Engineer: The target is sulfurtransferase complex subunit TusB, from Pseudomonadota: MTLHILNTSPSDRTTFLSCRQALSDEDTLLLIEDGTYWALPLHRRELSHLSARVVVLAPDCQARGIGTDSLNEVDDAGFVALTVQHTRIVSWF

The starting nanobody, numbered sequentially along its chain, is: QVQLQESGGGLVQAGGSLRLSCAASGNIFSSYVMGWYRQAPGKEREFVAAISRRGTPGYADSVKGRFTISRDNAKNTVYLQMNSLKPEDTAVYYCASISYDYWGQGTQVTVSS

Predicted structure:
Amino acid sequence: MTLHILNTSPSDRTTFLSCRQALSDEDTLLLIEDGTYWALPLHRRELSHLSARVVVLAPDCQARGIGTDSLNEVDDAGFVALTVQHTRIVSWF
Amino acid sequence: QVQLQESGGGLVQAGGSLRLSCAASGNIFSSYVMGWYRQAPGKEREFVAAISRRGTPGYADSVKGRFTISRDNAKNTVYLQMNSLKPEDTAVYYCASISYDYWGQGTQVTVSS
Repeated sequence: MTLHILNTSPSDRTTFLSCRQALSDEDTLLLIEDGTYWALPLHRRELSHLSARVVVLAPDCQARGIGTDSLNEVDDAGFVALTVQHTRIVSWF
Repeated sequence: QVQLQESGGGLVQAGGSLRLSCAASGNIFSSYVMGWYRQAPGKEREFVAAISRRGTPGYADSVKGRFTISRDNAKNTVYLQMNSLKPEDTAVYYCASISYDYWGQGTQVTVSS
């Protein structure tokens, strides 16, 4: 199980596509910083087609005014827990 | 190139205390999560403790209540205070920038009975 962390906005599609190609069914995608813009309704269709569980960092969504309805969210303690639960961590920055 | 350097390891009697330090070079300390892992001979590396950028800590069950992680952003340093040490805490302890997947070289902690 790999935790994938993405911090770039939808304007950087190359990084997102590389991340998507590396995802597997048992992996988790965590969106932080500007990566939380993928959670906007405009982009949620692309997220729904991913094979991995998608999670957003709540403080980063809150700072950007992004609603998290229908998405799994974590706070800082949840972020720490994800790093414990996954055997590998890959950052897409 | 970013470097993490651990210090503070050594030999200590069971029930004793040690404080590990992890000094980071460059601007890596902006990493969202810093942590400590350990590896005993013949075992897989295991999680010990992590701390978020805002100072929220998390601990493995085996160390909760005995170990305390903290960070000093002004010094680019993460600390692991280890109290009530047990022989099973014997391992090489590694500091990590979890968000950037950078690791230190490790420091040996040996707890004698």

Analyst: Every structure and binding outcome here is a prediction from a modelled interface, not a measurement.

Engineer: Quick check on Y32K with Y100R in the binder: predicted gain, loss, or wash?

Analyst: A wash. Tyrosines in the CDR1 and CDR3 loops become positively charged residues, but neither this design nor the start docks convincingly. The start remains the reference, our best design so far.

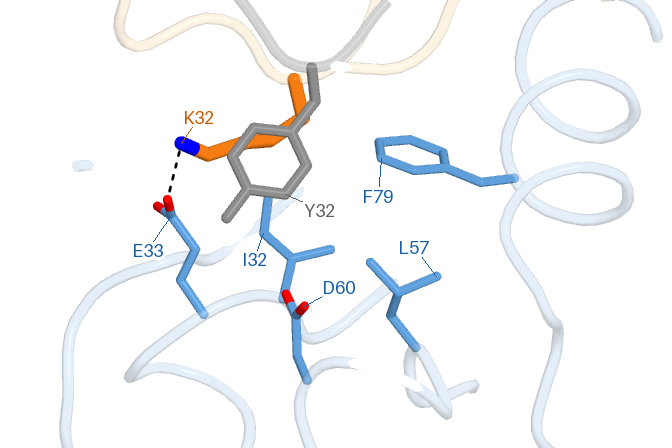
Y32K near target Ile32, Glu33 and Asp60, with the old side chain gray, the new one orange and target residues blue. Here and below, any dashes link polar atoms that lie close in one sampled model; the text goes by what most predictions agree on, which may be fewer bonds.

Engineer: Do R53S and R54A reduce the modelled hold on the target?

Analyst: Yes, the hold is reduced. CDR2 gives up two long, positive side chains for small ones. With no reliable pose, contacts cannot explain the drop.

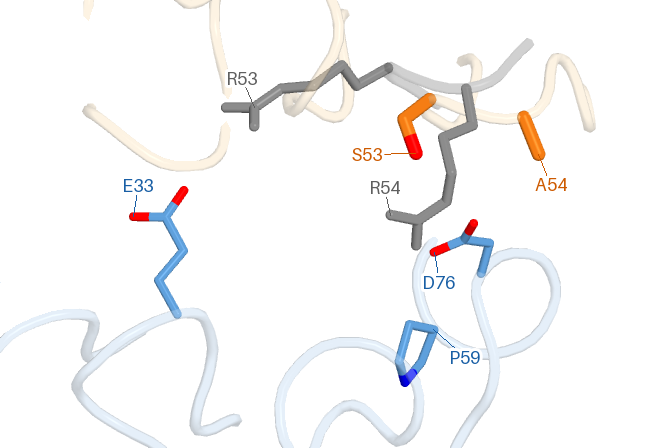
R53S and R54A with target Glu33, Pro59 and Asp76.

Engineer: Does S52K with R54M lose or gain affinity against the reference?

Analyst: It loses predicted affinity. A positive charge shifts along CDR2 and a hydrophobic methionine takes position 54, but the binder's placement stays uncertain.

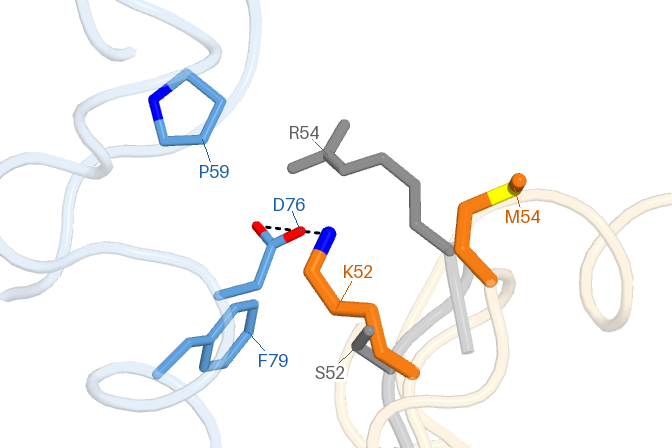
S52K and R54M with target Pro59, Asp76 and Phe79.

Engineer: A50G with R53K: gain, loss, or wash?

Analyst: A predicted wash. These mild CDR2 edits remove a methyl group and exchange one positive residue for another. No dependable pose emerges, and the reference stays.

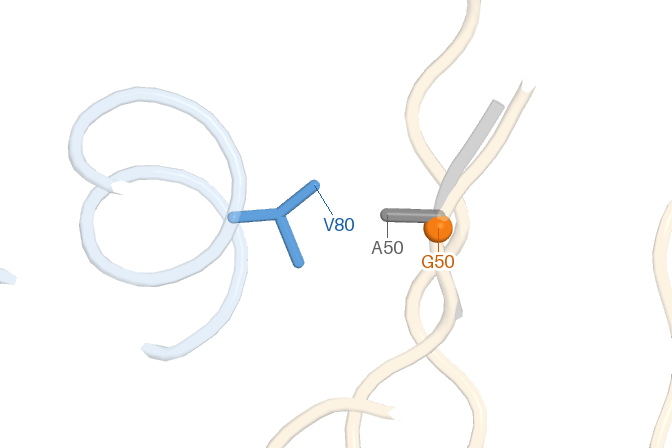
A50G with target Val80.

Engineer: Do R54Y and I98W weaken the hold?

Analyst: Yes, the computed hold weakens. Aromatic rings in CDR2 and CDR3 offer more surface for packing, yet the design finds no settled position.

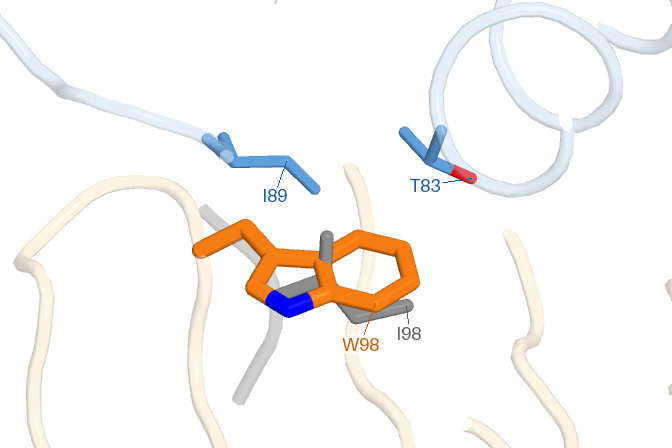
I98W with target Thr83 and Ile89.

Engineer: Does affinity fall or rise with V33F and Y100L?

Analyst: Predicted affinity falls. CDR1 gains a ring, while CDR3 loses a ring and its hydroxyl. The docking is too uncertain to say why that hurts.

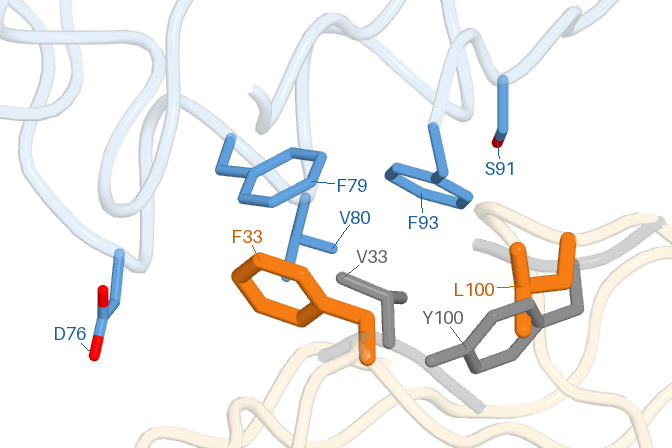
V33F and Y100L with target Phe79, Val80 and Phe93.

Engineer: Quick check on I98L with D101L: gain, loss, or wash?

Analyst: A predicted loss. CDR3 sheds a negative charge and becomes more hydrophobic, still without a trustworthy interface.

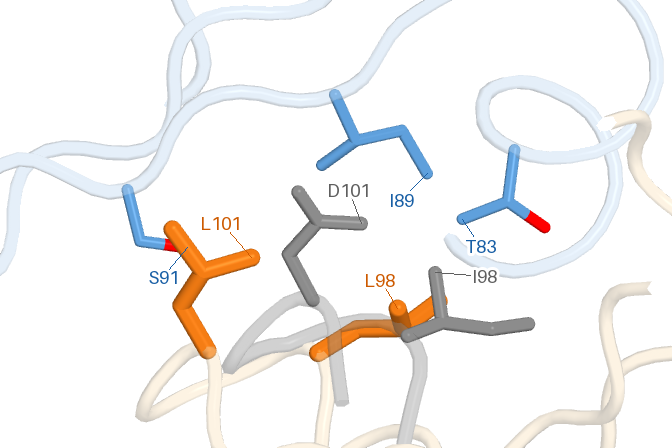
I98L and D101L with target Thr83, Ile89 and Ser91.

Engineer: Do S99N and D101S reduce the hold?

Analyst: No, the modelled hold becomes firmer, and this design is the new reference. A credible pose now appears. In CDR3, Asn99 rests against target Phe79 and makes a backbone hydrogen bond to target Ser91, on a strand. Binder Ser101 also hydrogen-bonds to Ser91. These neutral, polar residues may help align the loop with that strand, though neither edit can take the credit alone.

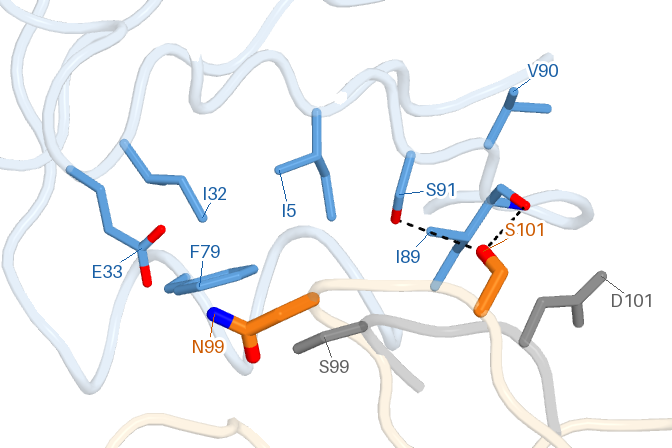
S99N and D101S with target Phe79, Ile89 and Ser91.

Engineer: Does S52A with Y100W lose or gain affinity relative to that reference?

Analyst: Neither, by prediction, so the reference stays. Binder Ala52 sits against target Asp76, as the serine does. Binder Tyr100 hydrogen-bonds to target Glu33 and touches target Phe93, whereas Trp100 only leans on Glu33. The larger ring's packing may offset what is lost.

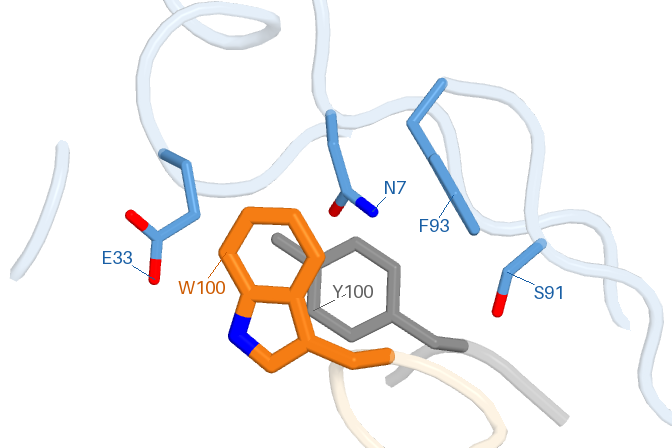
Y100W with target Asn7, Glu33, Ser91 and Phe93.

Engineer: Y59F with S101Y: gain, loss, or wash?

Analyst: A predicted loss, and the pose becomes unreliable. In the reference, CDR2's Tyr59 only grazes target Val84, while binder Ser101 bonds to target Ser91. Replacing that serine is the likelier cause, but the pair is not separated.

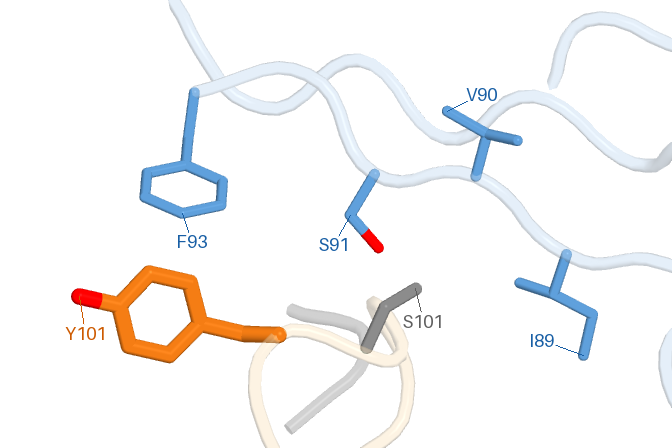
S101Y, laid onto the earlier design's pose, with target Ile89, Ser91 and Phe93.

Engineer: Do I51S and G58P loosen the hold?

Analyst: Yes, the predicted hold drops sharply and no clear pose survives. Both original CDR2 residues just brush target Val80, and Gly58 also skims target Val84. Such light contacts explain little. Removing a hydrophobic side chain and forcing proline into a glycine position may instead distort the loop.

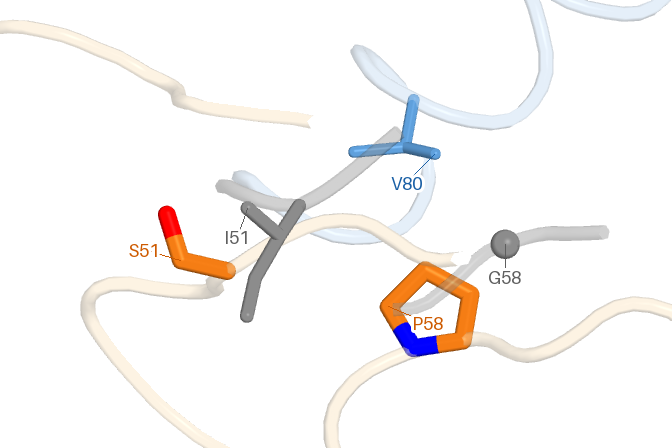
I51S and G58P with target Val80.

Engineer: Does R53W lose or gain affinity?

Analyst: It gains a great deal of predicted affinity and becomes the reference. Binder Arg53 forms salt bridges with target Asp60 and Asp76. Trp53 trades those for packing against target Leu57, Asp76 and Phe79. Binder Ser52 also gains a hydrogen bond to Asp76, and binder Phe47 and Ala50 now meet target Thr83. The broad ring seems to cover a hydrophobic patch and seat the binder along the neighbouring helix, which evidently outweighs the charge pairing.

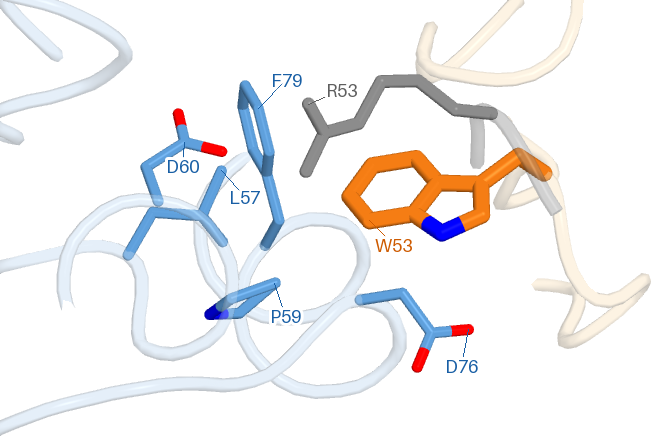
R53W with target Leu57, Pro59, Asp60, Asp76 and Phe79.

Engineer: Quick check on T56S: gain, loss, or wash?

Analyst: A large predicted loss, so Thr56 stays. This CDR2 edit removes one methyl group, and either residue touches target Ala77. Binder Ala50 loses contact with target Thr83, while binder Arg54 gains a salt bridge to target Asp76. That suggests a shift in seating, but hardly explains so large a drop.

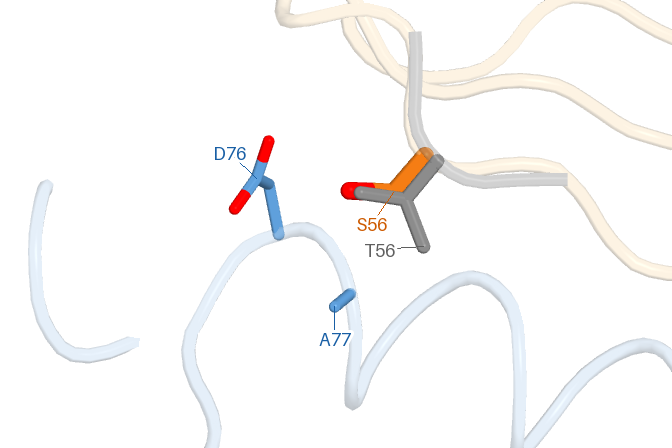
T56S with target Asp76 and Ala77.

Engineer: Do S101W and Y102S reduce the hold?

Analyst: No, the computed hold is firmer, and both edits enter the reference. Binder Ser101's hydrogen bonds to target Ser91 give way to Trp101, which lies against target Ile89 and hydrogen-bonds to its backbone. Binder position 102 makes no lasting contact either way. Tryptophan's mix of packing and bonding is the likelier source of the gain, though it is not isolated. The earlier tyrosine at 101, with a different partner edit, warns against assuming any ring will do.

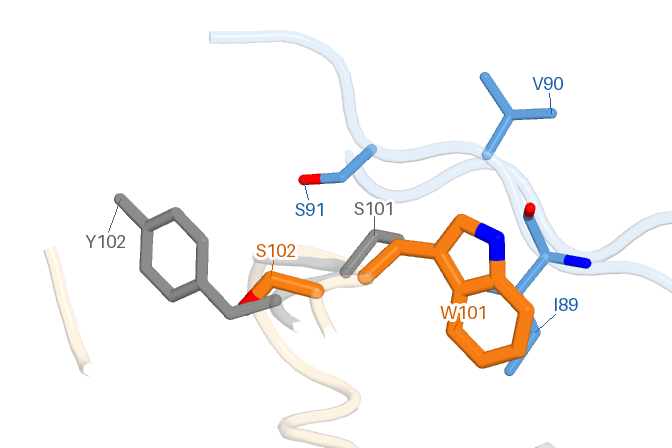
S101W and Y102S with target Ile89, Val90 and Ser91.

Engineer: On this reference, does T56S lose or gain affinity?

Analyst: Neither, by prediction, and Thr56 is kept. Serine again preserves the contact with target Ala77, although the salt bridge from framework Glu44 to target Arg88 disappears. The methyl group is therefore not always needed. Perhaps the revised CDR3 makes the interface more forgiving.

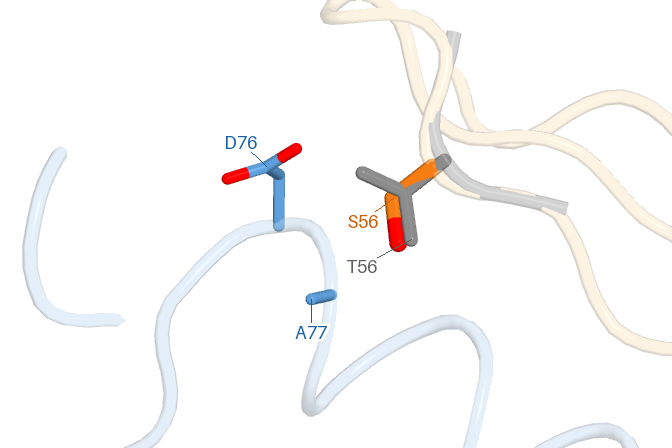
T56S with target Asp76 and Ala77.

Engineer: W53F: gain, loss, or wash?

Analyst: A large predicted loss. Binder Phe53 still touches target Asp76 but no longer packs against target Leu57 and Phe79. Farther off, binder Glu44 loses its bridge to target Arg88, and binder Ile98 leaves target Ile89. A single ring appears too small to span the patch and steady the interface, so Trp53 stays.

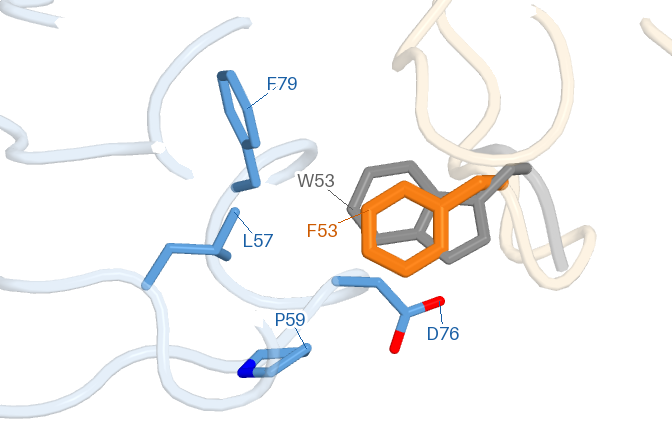
W53F with target Leu57, Pro59, Asp76 and Phe79.

Engineer: Does W53R reduce the hold?

Analyst: Yes, the modelled hold is greatly reduced. Arginine restores the salt bridges to target Asp60 and Asp76 but gives up Leu57 and Phe79. The binder also loses Val33's contact with target Val80, and both Ser52's hydrogen bond and Arg54's packing at Asp76. A new backbone hydrogen bond from binder Asn99 to target Asn7 does not compensate. This again suggests that covering the patch matters more than pairing charges.

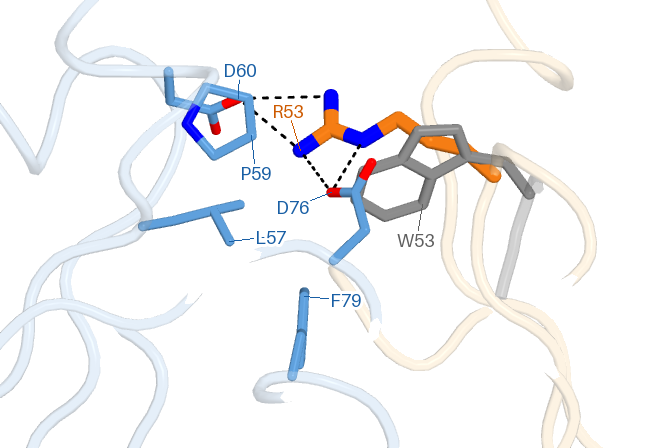
W53R with target Leu57, Pro59, Asp60, Asp76 and Phe79.

Engineer: Which design is best overall?

Analyst: The one carrying R53W, S99N, D101W and Y102S relative to the start. It has a confidently modelled interface and far better predicted binding. Its sequence is: QVQLQESGGGLVQAGGSLRLSCAASGNIFSSYVMGWYRQAPGKEREFVAAISWRGTPGYADSVKGRFTISRDNAKNTVYLQMNSLKPEDTAVYYCASINYWSWGQGTQVTVSS

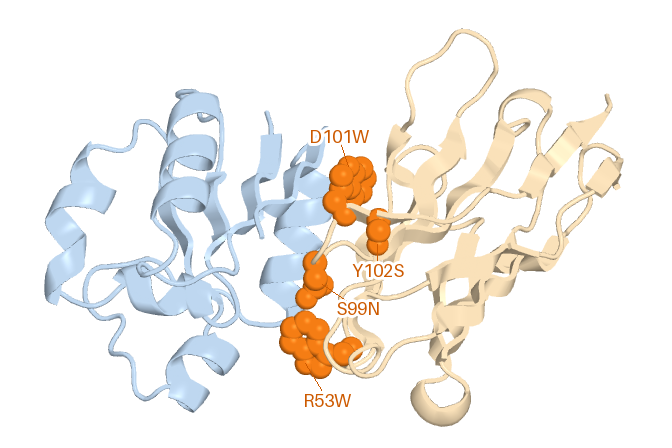
The whole final complex, with the target pale blue, the binder pale orange and side chains that differ from the start as orange spheres.

Engineer: What does this target want from a binder?

Analyst: Above all, the predictions favor tryptophan at binder position 53, spanning target Leu57, Asp76 and Phe79. Beside it, a small hydroxyl at Ser52 bonds to Asp76, and Arg54 and Thr56 rest on Asp76 and Ala77. Hydrophobic binder residues Val33, Phe47 and Ile98 together cover the helix face of Phe79, Val80, Thr83 and Val84.

In CDR3, they favor residues that combine packing with hydrogen bonding: Asn99 at target Phe79 and Ser91, Tyr100 at Glu33 and Phe93, and Trp101 at Ile89. Tryptophan also appears tolerable at 100. Framework Glu44 adds a salt bridge to target Arg88, though one design loses it at no evident cost.

They disfavor arginine or phenylalanine at binder position 53, the I51S and G58P pair, and Y59F with S101Y. Threonine is the safer choice at 56, since serine is tolerated in one background and very costly in another.